# Mutating an antibody Fv against yeast LST7

A phenylalanine on a loop of Protein LST7, from Saccharomyces cerevisiae, meets side chains from both halves of the starting antibody Fv. The site around it includes charged loops, a helix and a short strand. All structures and outcomes here are computed, so any statement about binding describes a modelled interface that no experiment has checked.

Target sequence: MSSTVISLAHFCDKHGPRIISVTQSAEKGTLGEELLVPDYPTESYCESCLLQFPEESTRSMRCFIEDVPFITTQYSSIRYQLLNSIIKRAFSEETMIYDNMPFIFFDDLRGLNLVIGFKLYDENARGNERRYCFILTVDSRSHDDSMKMLSEHWNFIIGGFDKMIAYIKNIHKSEFLGKNKTVENNLETLNNNAFIGSYLRANKSKFGRNLVSLTDDKFLFVRIHKWNSFLLHTVMNENKLP

Starting Fv: VH: QITLKESGPTLVKPTQTLTLTCTFSGFSLSTSGVAVSWIRQPPGKALEWLASIYWDDSKYNNPSLKSRLTVTKDTSKNQVVLTMTNMDPVDTATYYCARLEDYTYFDSWGQGTLVTVSS VL: DIQMTQSPSSLSTSVGDRVTITCRASQGISSYLAWYQQKPGKAPKLLIYDASSLESGVASRFSGSGSGTDFTFTISSLQPEDVATYFCQQFYSYPRTFGQGTKLEIK

In silico complex, binder last:
């Protein structure tokens, strides 16, 4: 059985290419329990690398579309080495420009991968920017079958990734331009603890930032999970596409 | 069509333990971000959130009542149970169960059950 | 805990009038606010989520606005069936907290 997955990855200043989230499906009628990874080591992950759901006690998200479970985790125990190889290739690819232009690569080890890279401004990052990509991975038995599936869903997949990237960029831009009063109040609180505050403030400004922090949207990964689950379900349901 | 219904005693004496059951249909507690929550409303007063329980058995209790509240679920019966100890006349209220989706707001409510605490 | 303060606590006005209710949070809650309508003897009904998004099946005369700490709920033209108590509720964090309510009456 081939498995199609959607990944969100970034290039971490500290760790290099890292998966932030992976959305996968399990068999219809099951709960997909084998894909849940609620507790796992985070020692190789910094703040900017972490998948963060609104309630800190959960590290996985599951939804159901027509009795098919879709699960988003930061780590795929089933596909760990494959996905690590894929993101290393994607971020080393000379043709990726990080301007929403898609590119494709295929080989016998990594399967067919459709990649769209994008950038967000972050003053805490080297060069003041963070690099991200969404990746659709089609792990089919044949190159021809994978290319046929991709060509039939090309506009849908590209449009889907473009919409999510546009959403992320727009709310990031709004947060960047808005000069949030809540942030100023937090800075005032740090200043009211003042005799150590300037030192602590300098140390905090060097921390890599999570996408939730960059967008000020605590539900961001819930939205990404539901959207990626929708995209996967549509692509996997070949008989329903007009 | 989502439905929730509260059941349990309508009259409780001071110091007794209240047990309320929420029976629901039209959704599953197997979906992430979905919770069943308990909210109460004393007559003529504001709503007060009591507790929420999620698909993975994560639980949140109102800090002002935390030692008095226990919330559990039975996924096979589509039921959530609230237990509240040491009832007092000030706890007289209509008790609602409600669905919370995507870690957000209460999008579907039961009709509520009035619980009177008196000697 | 995030305190939600509504104003006014009660309001009496005429059919066809514009109604405005405000809700203030004790700290910033972004746009994570919902508005509910509760008629006597009934459960609350969700009208508005994310501060300004209208729930499916809710009349277009209802609207909401605001972000941060100050939020506004508006009925553009009051109808007789709108007599109810209206509540705001933050979903920024636990504990979830509600405003004390605004009782809306005609005349």
């Amino acid at each position: 059985m081939s498995s199609t997955v959607i990944s969100l990855a970034h290039f971490c200043d500290k760790h290099g290419p890292r998966i932030i989230s992976v959305t996968q499906s399990a068999e219809k009628g099951t709960l997909g329990e084998e894909l849940l990874v609620p507790d796992y080591p985070t020692e190789s992950y910094c703040e900017s690398c972490l998948l963060q759901f609104p309630e800190e006690s959960t590290r996985s998200m599951r939804c159901f579309i027509e009795d098919v479970p879709f699960i988003t985790t930061q780590y795929s125990s089933i596909r760990y080495q494959l996905l690590n190889s894929i993101i290393k290739r994607a971020f080393s690819e000379e043709t990726m420009i990080y301007d929403n232009m898609p590119f494709i690569f295929f080989d016998d080890l990594r399967g067919l991968n459709l990649v769209i890279g994008f950038k967000l401004y972050d003053e805490n990052a080297r060069g003041n920017e963070r690099r991200y990509c969404f990746i659709l991975t089609v792990d089919s038995r044949s190159h021809d079958d994978s290319m046929k599936m991709l060509s039939e869903h090309w506009n849908f997949i590209i449009g889907g990734f473009d919409k999510m990237i546009a959403y992320i960029k727009n709310i990031h831009k709004s947060e960047f331009l808005g000069k949030n009063k809540t942030v100023e109040n937090n800075l005032e609180t740090l200043n009211n603890n003042a005799f150590i505050g300037s030192y602590l403030r300098a140390n905090k400004s060097k921390f890599g930032r999570n996408l939730v922090s960059l967008t000020d949207d605590k539900f961001l990964f819930v939205r990404i999970h539901k959207w990626n689950s929708f995209l996967l379900h549509t692509v996997m349901n070949e008989n329903k596409l007009p | 069509q989502i439905t929730l219904k509260e059941s349990g005693p309508t009259l409780v004496k001071p110091t007794q333990t209240l047990t309320l059951t929420c029976t629901f249909s039209g959704f599953s507690l197997s979906t992430s971000g979905v919770a069943v929550s308990w909210i109460r409303q004393p007559p003529g007063k504001a709503l007060e959130w009591l507790a929420s329980i999620y698909w993975d058995d994560s639980k949140y209790n109102n800090p002002s009542l935390k030692s008095r509240l226990t919330v559990t679920k039975d996924t096979s019966k589509n039921q959530v149970v609230l237990t509240m100890t040491n009832m007092d006349p000030v706890d007289t209220a209509t008790y609602y169960c409600a669905r919370l989706e995507d870690y957000t707001y209460f999008d579907s409510w039961g009709q509520g059950t009035l619980v009177t605490v008196s000697s | 805990d995030i305190q939600m303060t509504q104003s006014p606590s009660s309001l009496s006005t005429s059919v066809g009038d514009r109604v405005t209710i405000t809700c203030r949070a004790s700290q910033g809650i972004s746009s994570y606010l919902a508005w509910y309508q509760q008629k006597p003897g009934k459960a609350p009904k969700l009208l508005i989520y994310d501060a300004s998004s209208l729930e499916s099946g809710v009349a277009s005369r209802f609207s909401g606005s605001g972000s941060g700490t100050d939020f506004t709920f508006t009925i553009s033209s009051l109808q007789p069936e709108d007599v109810a108590t209206y509540f705001c509720q933050q979903f920024y964090s636990y504990p979830r907290t509600f405003g004390q309510g605004t009782k809306l009456e005609i005349k």

HC and LC mark the binder's heavy and light chains, and residues without either label belong to the target. Numbering runs sequentially along each chain and follows no antibody scheme.

The phenylalanine is F219, and HC T104, LC Y32 and LC F91 rest against it. The first heavy-chain loop lies along the strand from M61 to F64, while HC D102 pairs with K226 on the helix. Each round mutates the baseline, meaning the best design so far, and is judged against it.

## Round 1: HC A35Y/LC D50E

The predicted effect of HC A35Y/LC D50E is strongly negative. Neither original residue holds a steady contact with the target, and the mutant cannot be placed with confidence. A tyrosine in place of a small alanine might crowd the neighbouring loops, but the contacts offer no explanation. The starting design remains the baseline.

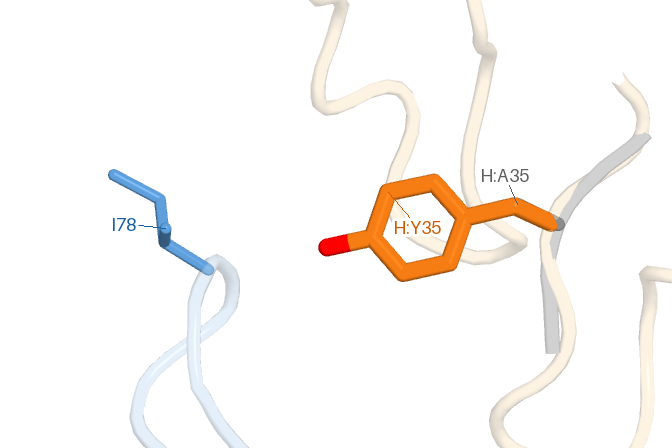
HC A35Y is shown with target I78, the old binder laid onto the new pose, with the old side chain gray, the new one orange and the target blue. Each close-up shows one of several predicted models, with close polar atoms joined by dashes; the discussion ignores those that don't recur across predictions.

## Round 2: HC Y103F/LC D50E

HC Y103F/LC D50E is expected to hurt badly. In the baseline, HC Y103 lies against P54, E55 and V222, spanning a target loop and the helix. The mutant has no reliable pose. Phenylalanine keeps the ring and drops the hydroxyl, so that polar group may matter, although its effect is not separated from that of LC D50E. The pair is dropped.

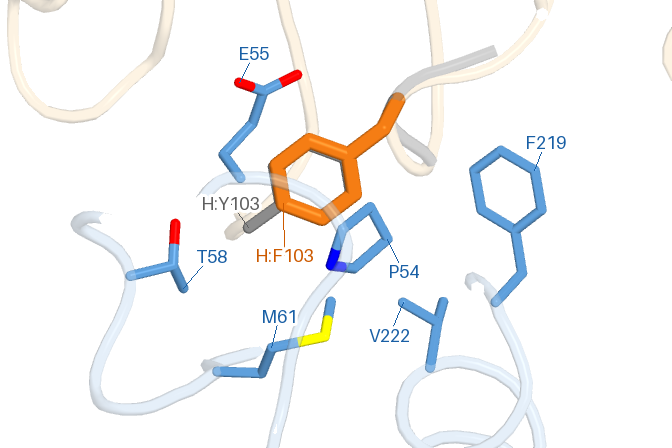
HC Y103F is shown among target P54, E55, T58, M61, F219 and V222.

## Round 3: HC S30L/A35S/N61Y and LC D50E

HC S30L/A35S/N61Y with LC D50E is expected to help, and all four enter the baseline. LC E50 forms a salt bridge with R223, plausibly because glutamate reaches one carbon farther than aspartate. HC L30 keeps serine's backbone hydrogen bond to R62 and offers F64 a larger nonpolar neighbour. HC positions 35 and 61 make no lasting target contact before or after.

No single mutation can take the credit. Still, LC D50E is tolerated here, which casts suspicion on its partners in rounds 1 and 2.

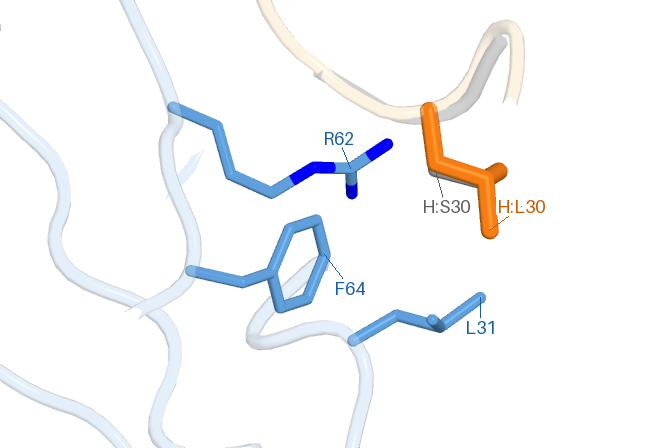
HC S30L is shown beside target L31, R62 and F64.

## Round 4: HC D57R/S108Y

For HC D57R/S108Y, the predicted effect is large and negative. Neither position steadily touches the target in either form. Elsewhere, HC E101 gains a salt bridge to K226 and LC Y94 leaves E55, shifts that hardly explain so large a drop. An indirect effect on loop shape or charge is possible. Neither mutation is kept.

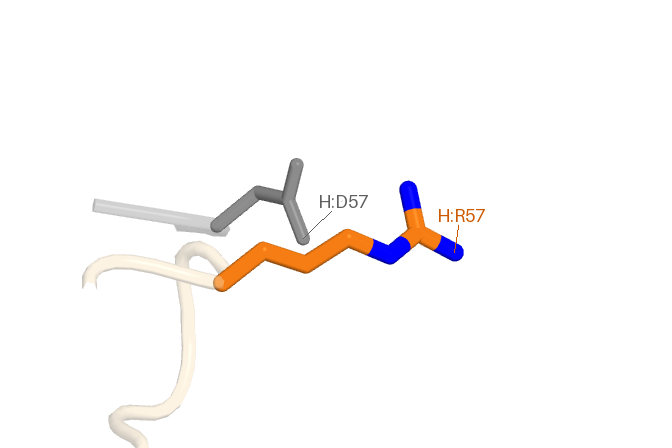
HC D57R is shown with no target residue close enough to draw.

## Round 5: HC S58T/Y60R

A slightly positive predicted effect follows HC S58T/Y60R, and both are carried forward. These positions in the second heavy-chain loop now converge on E55. HC T58 rests against it, whereas serine only grazes S57, and HC R60 replaces tyrosine's packing with a salt bridge. A positive side chain suits this acidic residue, though the small gain belongs to the pair. HC E101 again picks up K226 as LC Y94 loses E55.

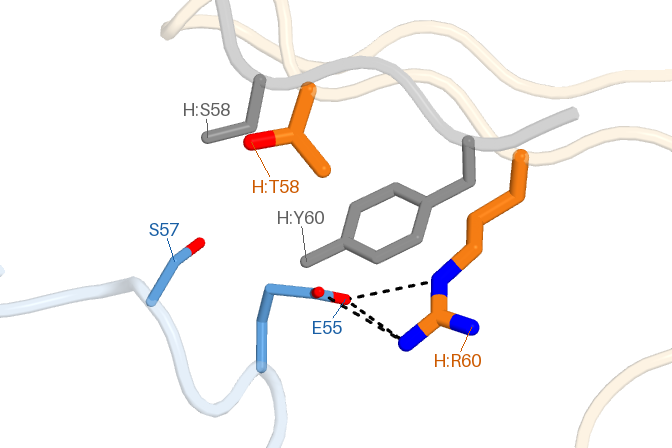
HC S58T/Y60R is shown with target E55 and S57.

## Round 6: LC Y32E

LC Y32E is expected to hurt severely. The baseline tyrosine lies against K218 and F219, and hydrogen-bonds to D217 and the backbone of D216 and K218. With glutamate, no dependable pose emerges. The likely reasons are the missing ring and a new negative charge beside two target aspartates. This lone mutation ties the loss directly to LC position 32, so tyrosine stays.

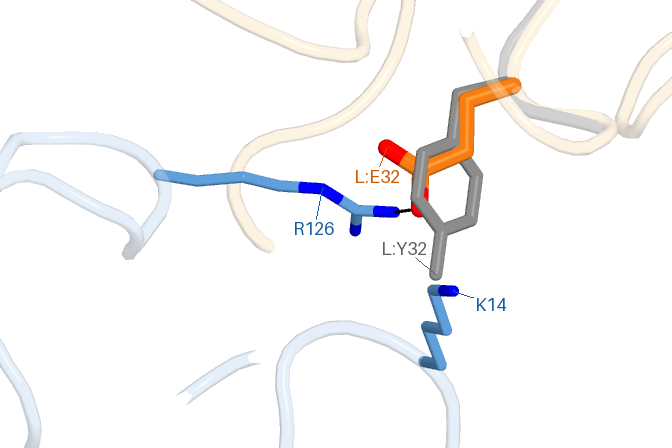
LC Y32E is shown with target K14 and R126, the old binder laid onto the new pose.

## Round 7: HC L30S/T58R and LC S30N

Combining HC L30S/T58R with LC S30N has a strongly negative predicted effect. In the baseline, HC L30 meets R62 and F64, HC T58 meets E55, and LC S30 brushes D216. The mutant's placement is too uncertain to read new contacts from. Losing leucine's bulk or fitting in a long arginine could be responsible, but the cause is unresolved. The baseline stands.

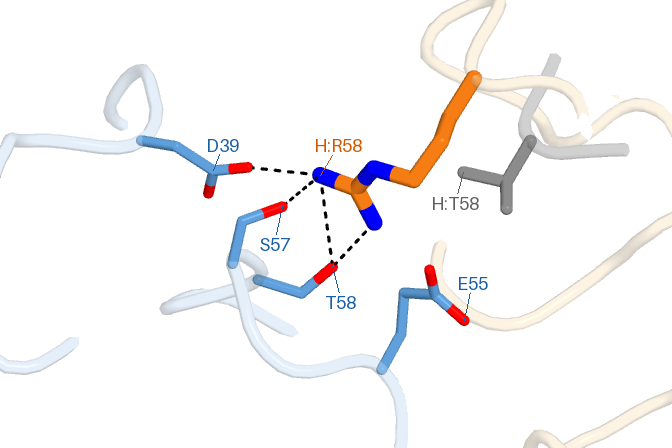
HC T58R is shown with target D39, E55, S57 and T58.

## Round 8: HC L30R

HC L30R is predicted to be about neutral. Arginine preserves the backbone bond to R62 and the packing against F64, and also reaches target L31, while HC D102 loses its packing with K226. A backbone bond needs no particular side chain, and arginine's long carbon stem can probably stand in for leucine. The baseline keeps HC L30.

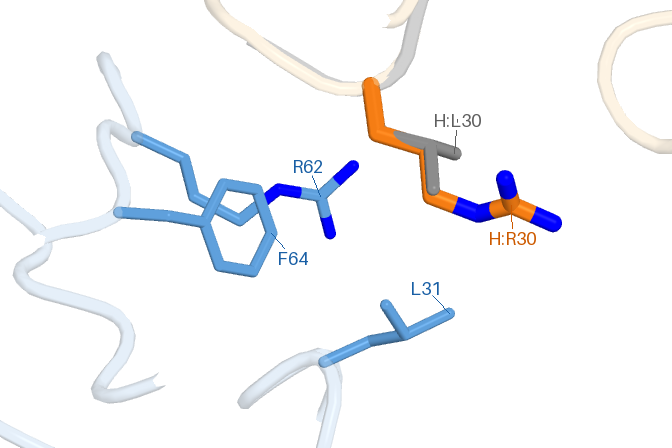
HC L30R is shown beside target L31, R62 and F64.

## Round 9: HC D56E/T58K and LC S30N

The predicted effect of HC D56E/T58K with LC S30N is positive, making this the new baseline. LC N30 hydrogen-bonds to both the side chain and backbone of D216, which serine only brushes. HC E56 skims target T58 just as aspartate does. HC K58 trades threonine's packing on E55 for a faint touch on S57, and HC Y103 adds contact with M61.

The asparagine amide, a good donor for an acidic loop, is the most visible explanation. It is not tested alone, however, and it also appears in the unfavourable round 7.

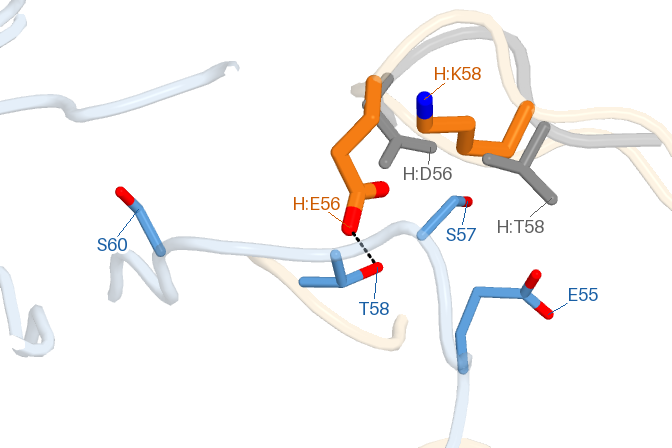
HC D56E/T58K is shown with target E55, S57, T58 and S60.

## Round 10: HC L30R/D57R

HC L30R/D57R is expected to hurt and is not kept. HC R30 retains R62 and F64 and adds a salt bridge to D67. HC R57 just reaches E33, where aspartate has no steady contact. HC W55 also meets E33, and HC K58 packs and pairs with E55. These added contacts do not explain the decline, a reminder that extra salt bridges need not improve a predicted interface.

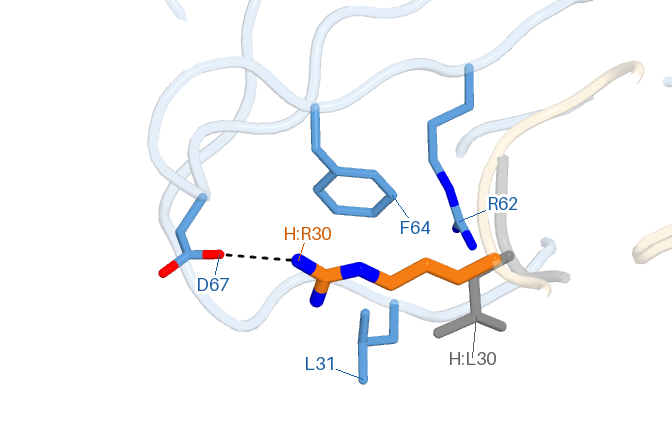
HC L30R is shown with target L31, R62, F64 and D67.

## Round 11: HC L30R

On the current baseline, HC L30R alone makes essentially no predicted difference, so leucine stays. Arginine again holds R62 and F64 and adds target L31. HC Y103 gains a hydrogen bond to target T58, while HC T31 loses C63. Comparison with round 10 points to HC D57R as the liability there, consistent with its presence in round 4.

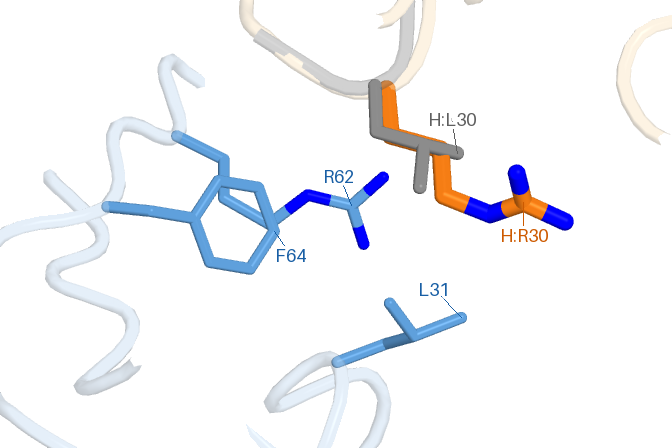
HC L30R is shown next to target L31, R62 and F64.

## Round 12: HC Y61N/T104Q

HC Y61N/T104Q has a slightly negative predicted effect. HC position 61 still makes no steady contact, and HC Q104 lies against F219 as threonine does. The differences appear elsewhere: HC L30 and HC W55 reach G32, and HC S32 adds a hydrogen bond to R62. Meanwhile, packing is lost between HC T31 and C63, HC W55 and R62, and HC Y103 and M61. A looser fit along the strand may account for the small cost. Both mutations are set aside.

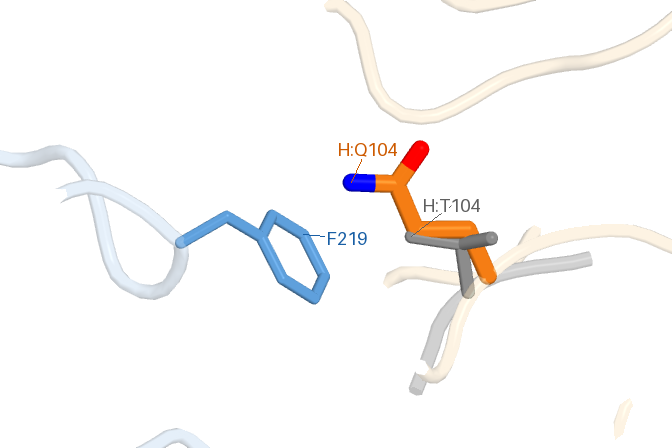
HC T104Q is shown beside target F219.

## Round 13: LC Y92D

LC Y92D is expected neither to help nor to hurt appreciably. The backbone hydrogen bond to K218 survives, and aspartate adds a salt bridge to the same lysine. The cost of drawing both charges away from water may offset their attraction. The baseline retains tyrosine.

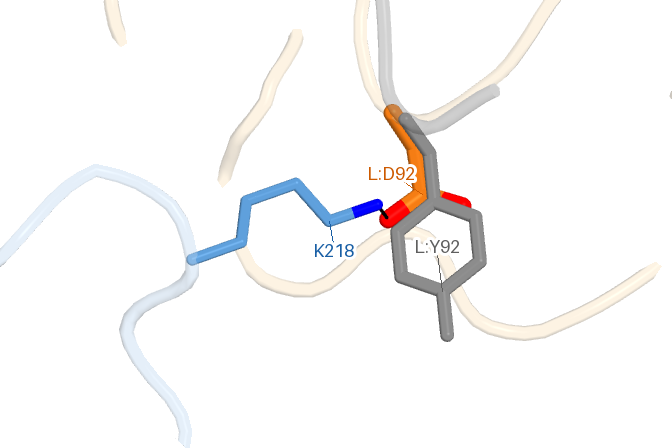
LC Y92D is shown beside target K218.

## Round 14: HC L30R/R60Y/Y61N

The prediction stays roughly level for HC L30R/R60Y/Y61N, and the baseline is unchanged. HC R30 maintains the contacts with R62 and F64, HC Y60 replaces the salt bridge to E55 with a hydrogen bond, and HC position 61 remains without a steady partner. HC K58 now packs against E55, and LC Y32 gains a hydrogen bond to D217. E55 thus seems to accept a neutral donor, although compensation among the mutations is possible.

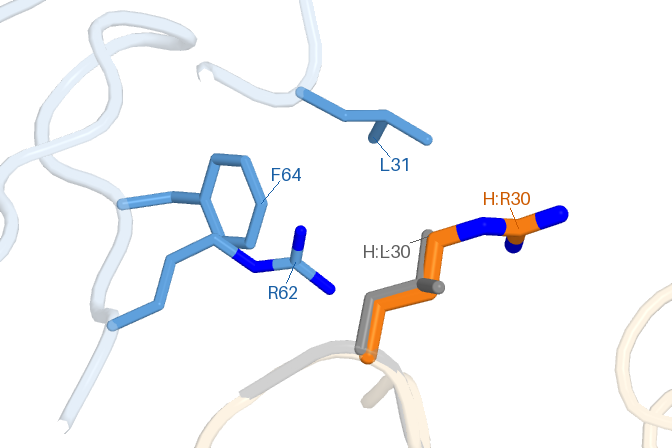
HC L30R is shown with target L31, R62 and F64.

## The resulting design

The best design comes from round 9, and its predicted interface is confident and far better than the starting one. It carries HC S30L/A35S/D56E/S58K/Y60R/N61Y and LC S30N/D50E.

Final Fv: VH: QITLKESGPTLVKPTQTLTLTCTFSGFSLLTSGVSVSWIRQPPGKALEWLASIYWEDKKRYNPSLKSRLTVTKDTSKNQVVLTMTNMDPVDTATYYCARLEDYTYFDSWGQGTLVTVSS VL: DIQMTQSPSSLSTSVGDRVTITCRASQGINSYLAWYQQKPGKAPKLLIYEASSLESGVASRFSGSGSGTDFTFTISSLQPEDVATYFCQQFYSYPRTFGQGTKLEIK

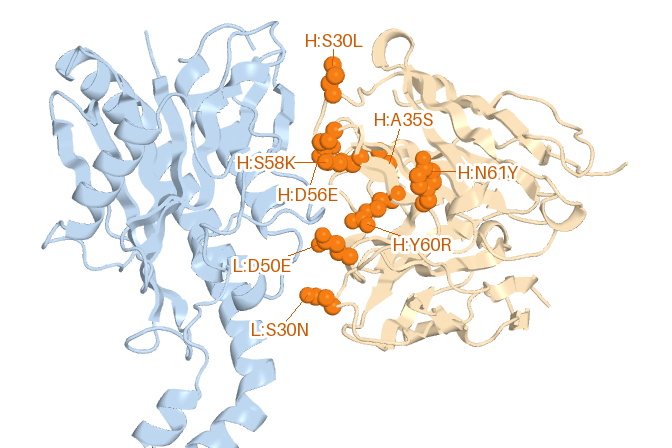
The whole complex is shown with the target pale blue, the binder pale orange and the side chains that differ from the start as orange spheres.

## What LST7 wants from a binder

On the loop from D216 to F219, the predictions favor aromatic packing combined with hydrogen-bond donors. LC Y32 supplies both and has the clearest individual support. LC F91 and HC T104 also cover F219, and the amide of LC N30 engages D216. LC position 92 holds K218 through its backbone and accepts tyrosine or aspartate.

Along the strand, the favored design uses backbone hydrogen bonds from HC positions 30 and 32 to R62, supported by packing from HC T31 and HC W55. Leucine and arginine serve about equally at HC position 30, beside F64. HC Y103 links this region to the helix.

The helix is matched by acidic side chains, with LC E50 at R223 and HC E101 and HC D102 at K226. Target E55 is met by arginine or tyrosine at HC position 60. These preferences are less certain, since they rest on modelled contacts and grouped mutations.

The predictions argue most directly against glutamate at LC position 32 and arginine at HC position 57. HC A35Y, HC Y103F, HC S108Y and HC L30S/T58R also warrant caution, although each appears only alongside other mutations. An added salt bridge is not enough by itself to expect tighter binding.